Side-chain changes in a minibinder against DecR

The binder covers a surface of the DNA-binding transcriptional activator DecR where an exposed strand edge lies beside a helix. The strand offers backbone hydrogen bonds, while aromatic and methionine side chains form a hydrophobic patch bordered by charges. All structures and outcomes here come from computation, not from experiment.

Target sequence: MAVMEKIFLPEGRMPDKIDLKLLAMLQQDCTTSLQVLADAVNLTTTPCWKRLKKLEEDGIIRGRVALLDNEKLGLSLTAFMFVKTTQHSKAWYQEFVSVVQSMPEVMGFYRMAGEYDYLLRIQVADMKSYDAFYKRLVNGVTGLIDVTSSFAMEEIKYTTALPVGP

Starting binder: GVLTRSVSPSFDPENQNLRVEFRSVNDDRRSPEERIRAYREAIAELRRIIAELRRIKGDPRIEEFARQLVDLLHDWIEEARAEAAAEAAR

In silico complex, binder last:
């Protein structure tokens, strides 16, 4: 009975228990062979492959990427930037989003329900790099009235793995 | 308005917790000279924190971050000095 473990989907099909197990395995190691995946869910390779293809076509599997070590690449500073603005028009919002999305330092960008209007997660090499990023942001956008930053001294846990399945 | 940067460091040695309020708000009241004084005070506080971290053999990640802040604040002082010189030349 798989129905009790359905994940919300934007219209279309719901992953069942077999799909969720395949997704959990792929989130741990996406280079796992089709044969290993099929064996784990008690399928032959053809029906397993069809499930994986459908998950990709439905956009549940968005892609496959290498995960990189930021410290070994010299990107040692993680910052969280909280933003308040006086601007609430649609036109300003579209321009602000366009500016921030063009900045490769931004790892996460969220519109907030709280005291601050936006939160950015930023990855850079050091404080001078952060200040340069800050200057580009505040010079590229009008109406920012409070930009408050906090810095991670230690990354204790960060994962892309969604908590799917049992 | 114009966003004015500030850094307000403090350190709790018992928990080895560096708190830094790195903040920019719409504050058009401070002159370049007032900002320079604030930056120098922050540098002095960070140097005391670095000395304390060395004495207690504290977390080197906190010390490195504090050293980077000192370097950045020196850059901010030079920027403010250039602003003051440009204003005086007009």
């Amino acid at each position: 009975m798989a129905v009790m473990e359905k994940i919300f989907l934007p219209e279309g099909r719901m992953p069942d228990k077999i799909d969720l197990k395949l997704l959990a395995m792929l989130q741990q190691d996406c280079t796992t062979s089709l044969q290993v995946l099929a064996d784990a869910v008690n399928l032959t390779t053809t029906p397993c492959w069809k499930r994986l293809k459908k998950l990709e076509e439905d956009g549940i599997i968005r892609g496959r990427v290498a995960l990189l070590d930021n410290e070994k690449l010299g990107l040692s500073l993680t910052a969280f930037m909280f933003v308040k603005t006086t601007q609430h028009s649609k036109a300003w919002y579209q321009e602000f989003v366009s500016v921030v999305q063009s900045m490769p330092e931004v790892m996460g960008f969220y519109r907030m329900a709280g005291e601050y209007d936006y939160l950015l997660r930023i990855q850079v090499a050091d404080m001078k790099s952060y200040d340069a990023f800050y200057k580009r942001l505040v010079n590229g956008v009008t109406g920012l009235i409070d930009v408050t930053s906090s810095f991670a001294m230690e990354e204790i846990k960060y994962t892309t793995a969604l908590p799917v399945g049992p | 308005g114009v966003l004015t940067r500030s850094v307000s460091p403090s350190f709790d040695p018992e928990n080895q917790n560096l708190r830094v309020e790195f903040r920019s708000v719409n504050d058009d009241r401070r002159s370049p000279e007032e900002r320079i004084r604030a930056y120098r005070e922050a540098i002095a506080e960070l140097r005391r924190i670095i000395a304390e971290l060395r004495r207690i053999k504290g977390d080197p990640r906190i010390e490195e971050f504090a050293r980077q802040l000192v370097d950045l604040l020196h850059d901010w002082i030079e920027e403010a000095r250039a602003e003051a010189a440009a204003e005086a030349a007009r």

Changes are always in the 90-residue binder; Leu77 and all residues numbered above 90 belong to the target. Each step is compared with the current lead, initially the starting binder.

Step 1 is Leu3→Tyr/Ser24→Trp. Loop residue Leu3 rests against Val138, Leu144 and Ile145, and strand residue Ser24 hydrogen-bonds to Tyr134. Predicted affinity is about unchanged, so the lead stays. Tyr3 only grazes the target, but Trp24 reaches Val138 and Leu144, perhaps compensating.

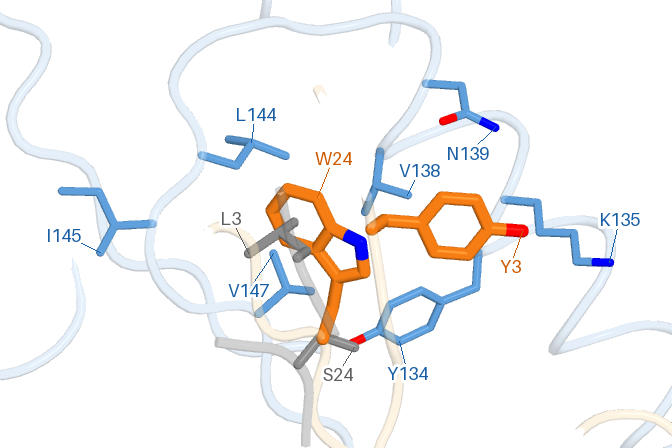
Ser24→Trp and Leu3→Tyr near Tyr134, Val138 and Leu144, with old side chains gray, new ones orange and target residues blue. Only one of the repeated predictions is pictured each time, with dashes for its possible hydrogen bonds; the text follows the consensus of the predictions, so the two can differ.

Step 2 is Val20→Leu/Phe65→Val/Asp75→Leu. Val20 brushes Ser149. On the binder's second helix, Phe65 covers Leu77, Met127, Phe151 and Met153, and Asp75 pairs with Lys128. The variant is predicted to bind worse. Leu20 gains Phe151, but Val65 keeps only Met153 and the salt bridge disappears, losses that probably outweigh the gain.

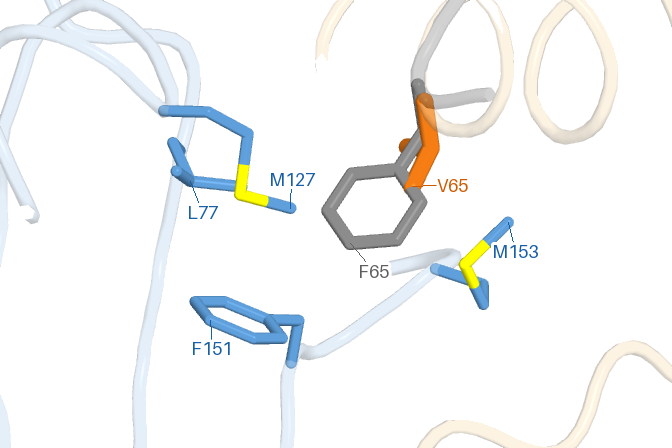
Phe65→Val beside Leu77, Met127, Phe151 and Met153.

Step 3, Arg5→Tyr/Phe65→Gln, replaces the same ring and a first-strand arginine that pairs with Asp131 and lies against Tyr134. Predicted affinity decreases. The binder cannot be placed reliably, so new contacts are unknown; losing both a salt bridge and hydrophobic cover is a plausible cause.

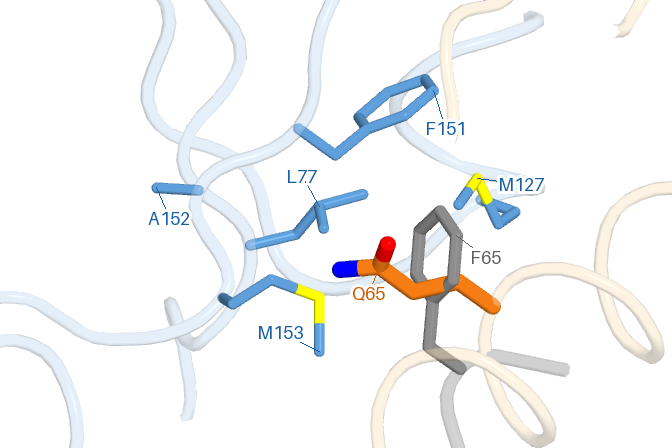
Phe65→Gln with Leu77, Met127, Phe151 and Met153.

Step 4 is Val2→Thr/Asn26→Leu/Trp76→Phe. Val2 has no lasting contact, loop residue Asn26 forms a backbone hydrogen bond with Ile145, and helical Trp76 hydrogen-bonds to Asp131. Predicted affinity increases, and this becomes the current lead. Leu26 keeps the backbone bond, Phe76 only skims Asp131, and Arg23 gains Thr148. These contacts do not clearly explain the improvement.

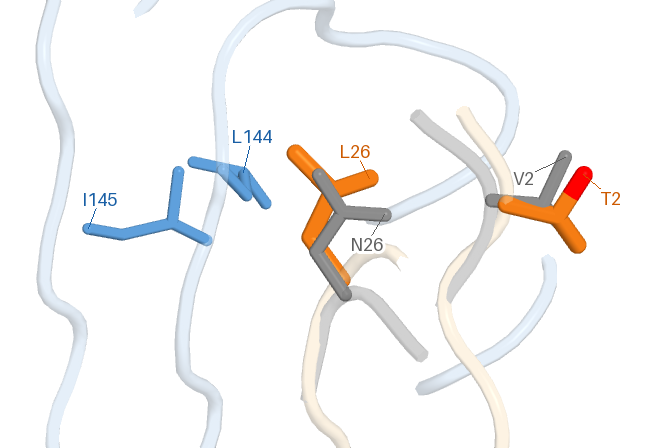
Asn26→Leu and Val2→Thr, with Leu144 and Ile145.

Step 5 is Arg23→Trp/Ser24→Met/Glu79→His. Arg23 and Glu79 form salt bridges with Asp146 and Lys135 respectively, and Ser24 bonds to Tyr134. The variant is predicted to bind far more weakly. Met24 reaches Val138 and Ile145, but both bridges vanish, along with Leu26's backbone bond and much of Leu3's packing. Added bulk apparently cannot replace these interactions.

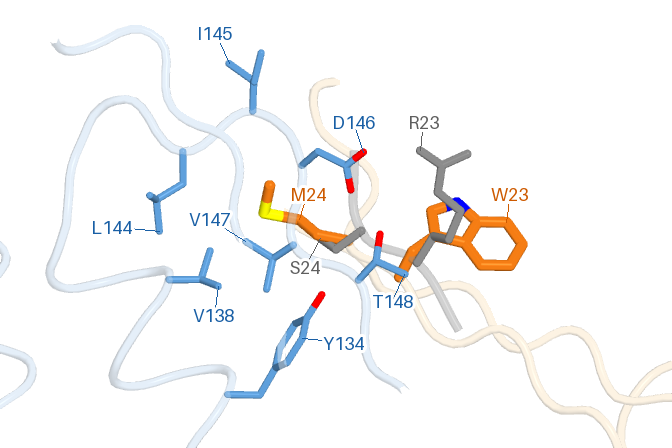
Ser24→Met and Arg23→Trp near Tyr134, Asp146 and Thr148.

Step 6 is Phe22→Asp/Asp71→Glu. Strand residue Phe22 contacts Met127, Ser149 and Phe151, while Asp71 hardly reaches Lys128. The pair is predicted to improve binding and is carried forward. Asp22 retains Phe151 and the backbone bond to Ser149, and adds a hydrogen bond to Tyr130, which may help. Glu71 makes no stable contact.

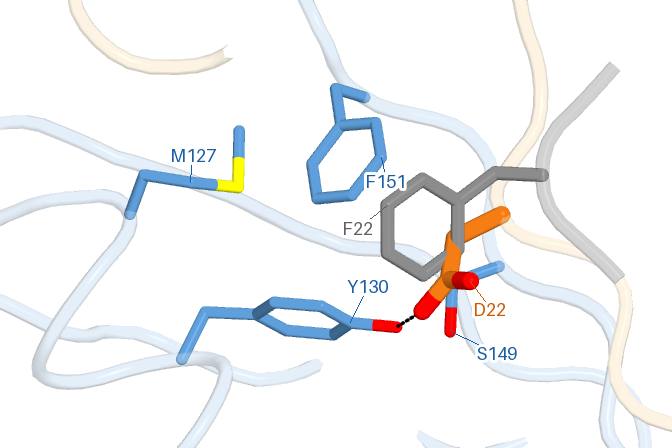
Phe22→Asp among Met127, Tyr130, Ser149 and Phe151.

Step 7, Arg5→Trp/Arg61→Thr, replaces the arginines paired with Asp131 and Glu154. The predicted effect is strongly negative. No dependable binding geometry emerges, so blaming the missing salt bridges is only an inference.

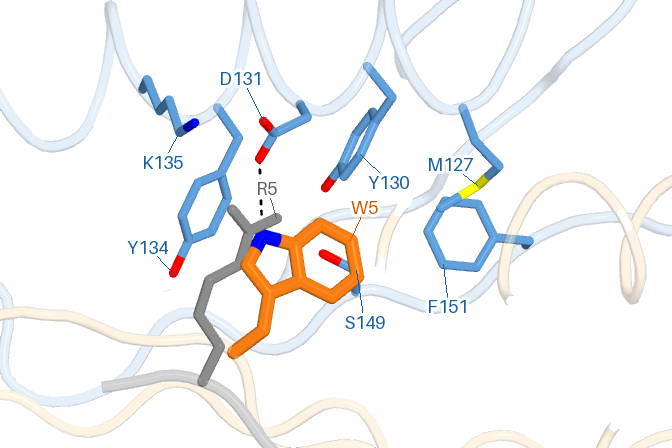
Arg5→Trp near Tyr130, Asp131 and Tyr134.

Step 8 is Leu3→Ala/Asp22→Ala/Glu71→Lys. Leu3 sits on the patch around Leu144, Asp22 bonds to Tyr130, and Glu71 has no target partner. Predicted affinity decreases sharply. Ala3 leaves its patch, Ala22 loses Tyr130, and Lys71 remains unengaged. Either shortened side chain could be responsible.

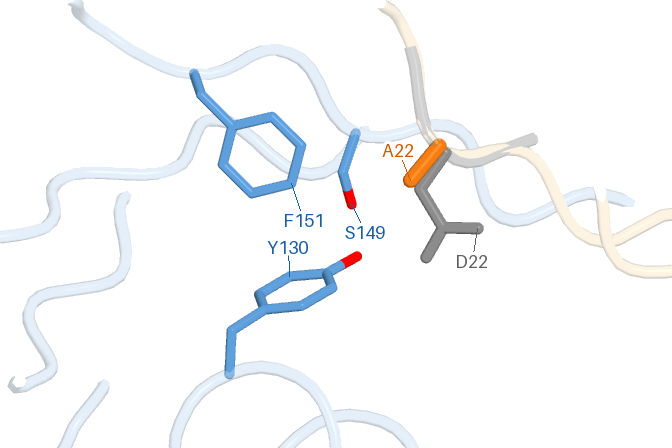
Asp22→Ala beside Tyr130, Ser149 and Phe151.

Step 9, Asp22→Ser/Val25→Leu, alters Tyr130's partner and a strand valine lightly touching Ile145 and Asp146. The variant is predicted to bind much worse. Leu25 settles against Asp146, but Ser22 keeps only its backbone bond, suggesting that position 22 needs side-chain contact too.

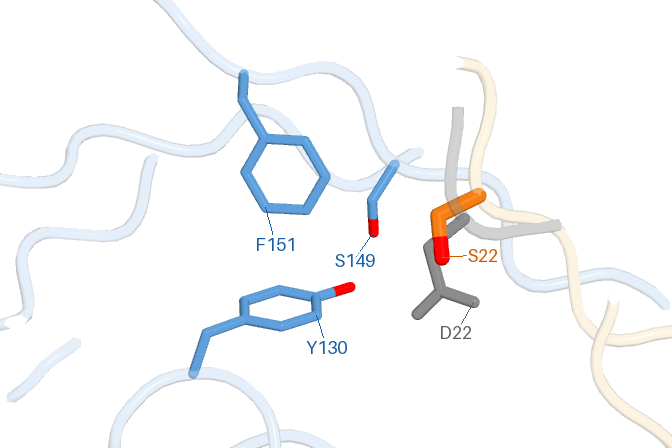
Asp22→Ser beside Tyr130, Ser149 and Phe151.

Step 10, Arg5→Trp/Asp22→Leu, exchanges the charged partners of Asp131 and Tyr130. It is predicted to impair binding severely. Trp5 meets Tyr130 and Tyr134 and hydrogen-bonds to Asp131, while Leu22 touches Phe151. The cost may lie in the lost salt bridge and Leu3's withdrawal from Leu144 and Ile145.

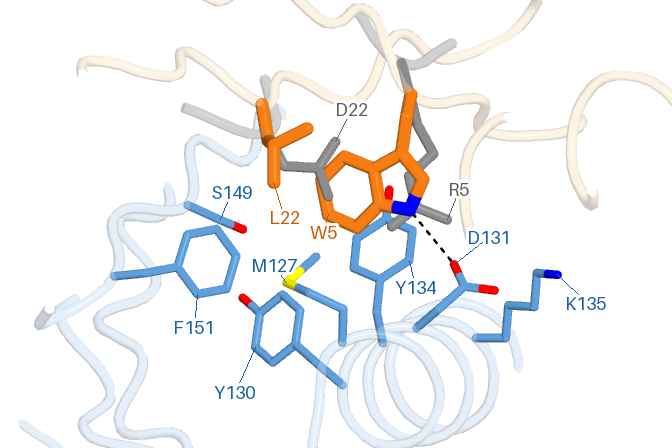
Asp22→Leu and Arg5→Trp near Tyr130, Asp131, Tyr134 and Phe151.

Step 11 is Asp22→Ile/Val25→Thr. Asp22 contacts Tyr130 and Phe151, and Val25 grazes Ile145 and Asp146. The variant is predicted to bind more tightly and becomes the current lead. Ile22 keeps Phe151 without Tyr130, and Thr25 lies against Asp146. Leu22 made the same contacts as Ile22, so isoleucine's strand-favoring beta branch may matter, although the accompanying changes differ.

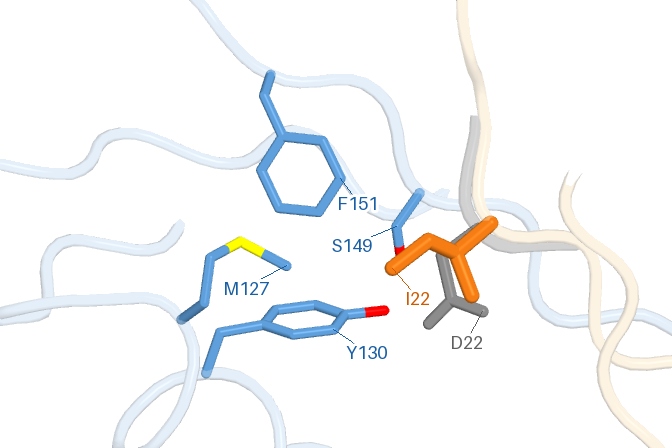
Asp22→Ile among Met127, Tyr130, Ser149 and Phe151.

Step 12 is Ile22→Tyr/Leu72→Lys. Ile22 rests on Phe151, and helical Leu72 on Asp131. Predicted affinity decreases greatly. Tyr22 adds Met127, and Lys72 pairs with Asp131 but approaches Lys135. That repulsion, or the packing lost at Val147 and Thr148, may outweigh the additions.

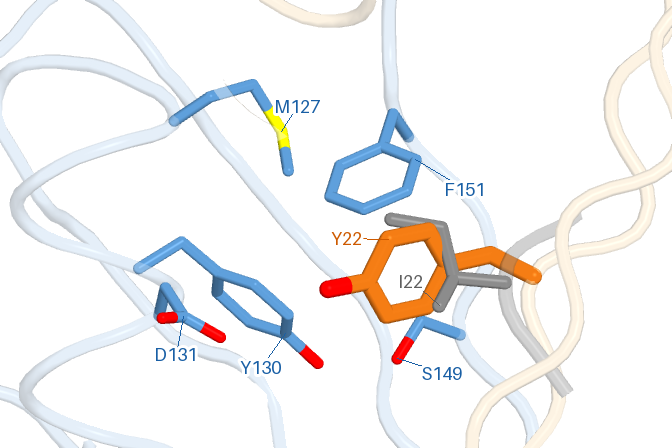
Ile22→Tyr near Met127, Ser149 and Phe151.

Step 13, Phe65→Ile/Glu79→Lys, replaces the ring over the hydrophobic patch and the helical partner of Lys135. The predicted effect is negative. Ile65, like valine earlier, reaches only Met153, and Lys79 makes no lasting contact. Both losses plausibly contribute.

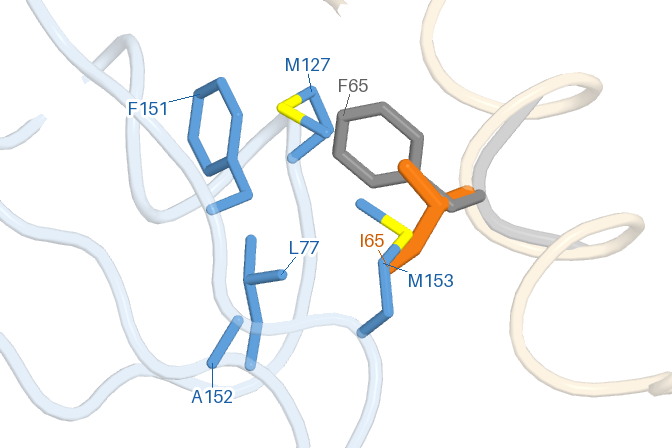
Phe65→Ile beside Leu77, Met127, Phe151 and Met153.

Step 14 is Arg23→Asn/Thr25→Asn/Gln68→Leu. Arg23 and Thr25 both meet Asp146, while helical Gln68 hydrogen-bonds to the Met127 backbone. This design is predicted to bind far worse. Asn23 hydrogen-bonds to Asp146 and Thr148 but lacks a charge, Asn25 scarcely touches, and Leu68 keeps only packing. Weaker polar anchoring is a likely reason, alongside reduced Leu3 contact.

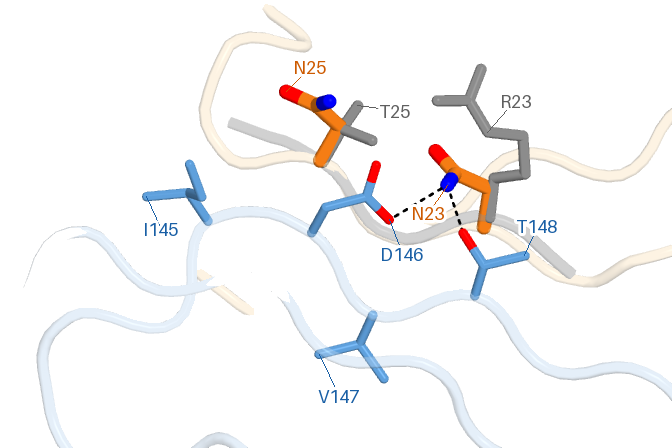
Arg23→Asn and Thr25→Asn along Ile145 to Thr148.

Step 15 is Ile22→Phe/Ser24→Phe. Ile22 touches Phe151, and Ser24 sits against Tyr134 and Val147. The changes are predicted to impair binding greatly. Phe22 reaches Met127 and Phe24 reaches Tyr130, but the hydrogen bond to Tyr134 goes, and Leu3 and Arg5 lose packing. The rings may crowd their neighbors.

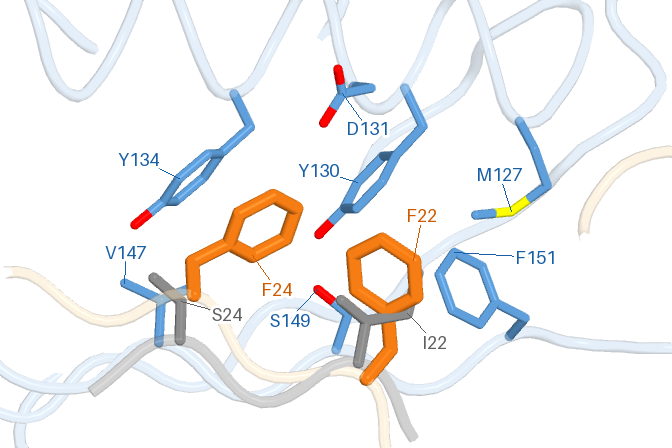
Ile22→Phe and Ser24→Phe near Met127, Tyr130, Tyr134 and Phe151.

Step 16 is Ile22→Met/Thr25→Val/Phe65→Trp. The old residues contact Phe151, Asp146 and the hydrophobic patch respectively. Predicted affinity decreases steeply. Met22 adds Tyr130 and Trp65 keeps phenylalanine's partners, while packing loosens at Asp146, Val147 and Glu154. These modest shifts do not explain so large a drop.

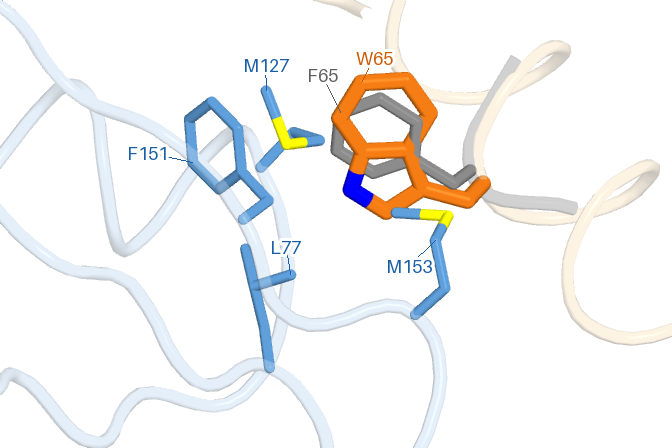
Phe65→Trp beside Leu77, Met127, Phe151 and Met153.

Step 17, Thr2→Val/Ser10→Asp, involves a loop residue and a strand residue without stable target contacts. The predicted effect is roughly neutral, and the lead stays. Neither replacement engages the target, suggesting that position 2 contributed little in step 4.

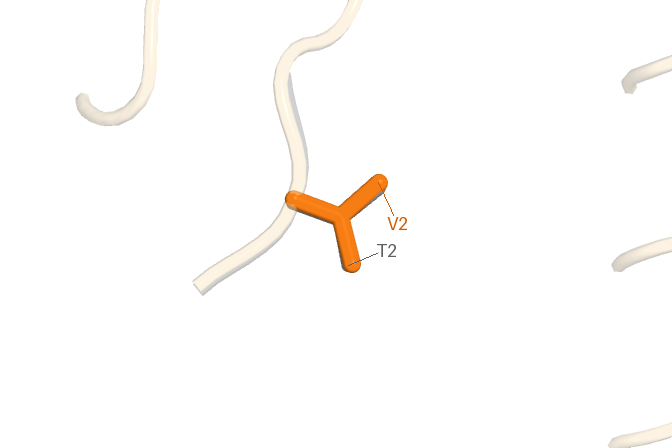
Thr2→Val, with no target residue close enough to draw.

The best design is therefore that of step 11, carrying Val2→Thr/Phe22→Ile/Val25→Thr/Asn26→Leu/Asp71→Glu/Trp76→Phe. It is predicted to bind far better than the start, with a confidently modelled interface.

Final binder: GTLTRSVSPSFDPENQNLRVEIRSTLDDRRSPEERIRAYREAIAELRRIIAELRRIKGDPRIEEFARQLVELLHDFIEEARAEAAAEAAR

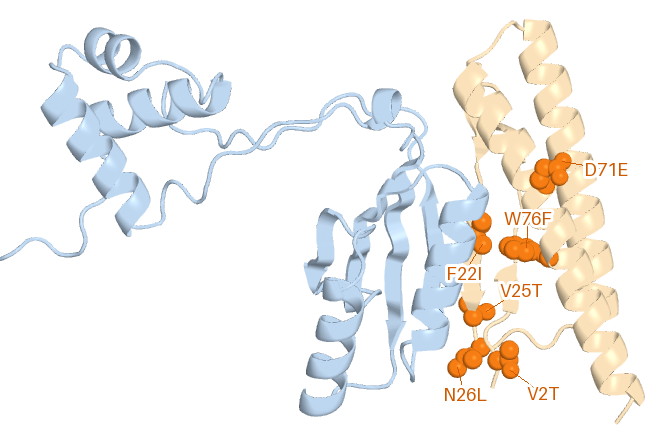
The final complex, with the target pale blue, the binder pale orange and side chains differing from the start as orange spheres.

The predictions favor a binder whose residues 22, 24 and 26 pair through their backbones with Ser149, Val147 and Ile145. Along this stretch they prefer beta-branched isoleucine at 22 against Phe151, arginine at 23 and threonine at 25 by Asp146, and small, polar serine at 24 by Tyr134. Around it, they favor hydrophobic Leu3 on Val138, Leu144 and Ile145, aromatic Phe65 across Leu77, Met127, Phe151 and Met153, and Gln68 bonded to the Met127 backbone. Arg5, Arg61 and Glu79 complement the charges of Asp131, Glu154 and Lys135.

Because changes came in groups, these individual preferences remain inferences. On that basis, the predictions argue against shrinking position 65, removing those salt bridges, placing lysine near Lys135, or giving position 22 a tiny or aromatic side chain.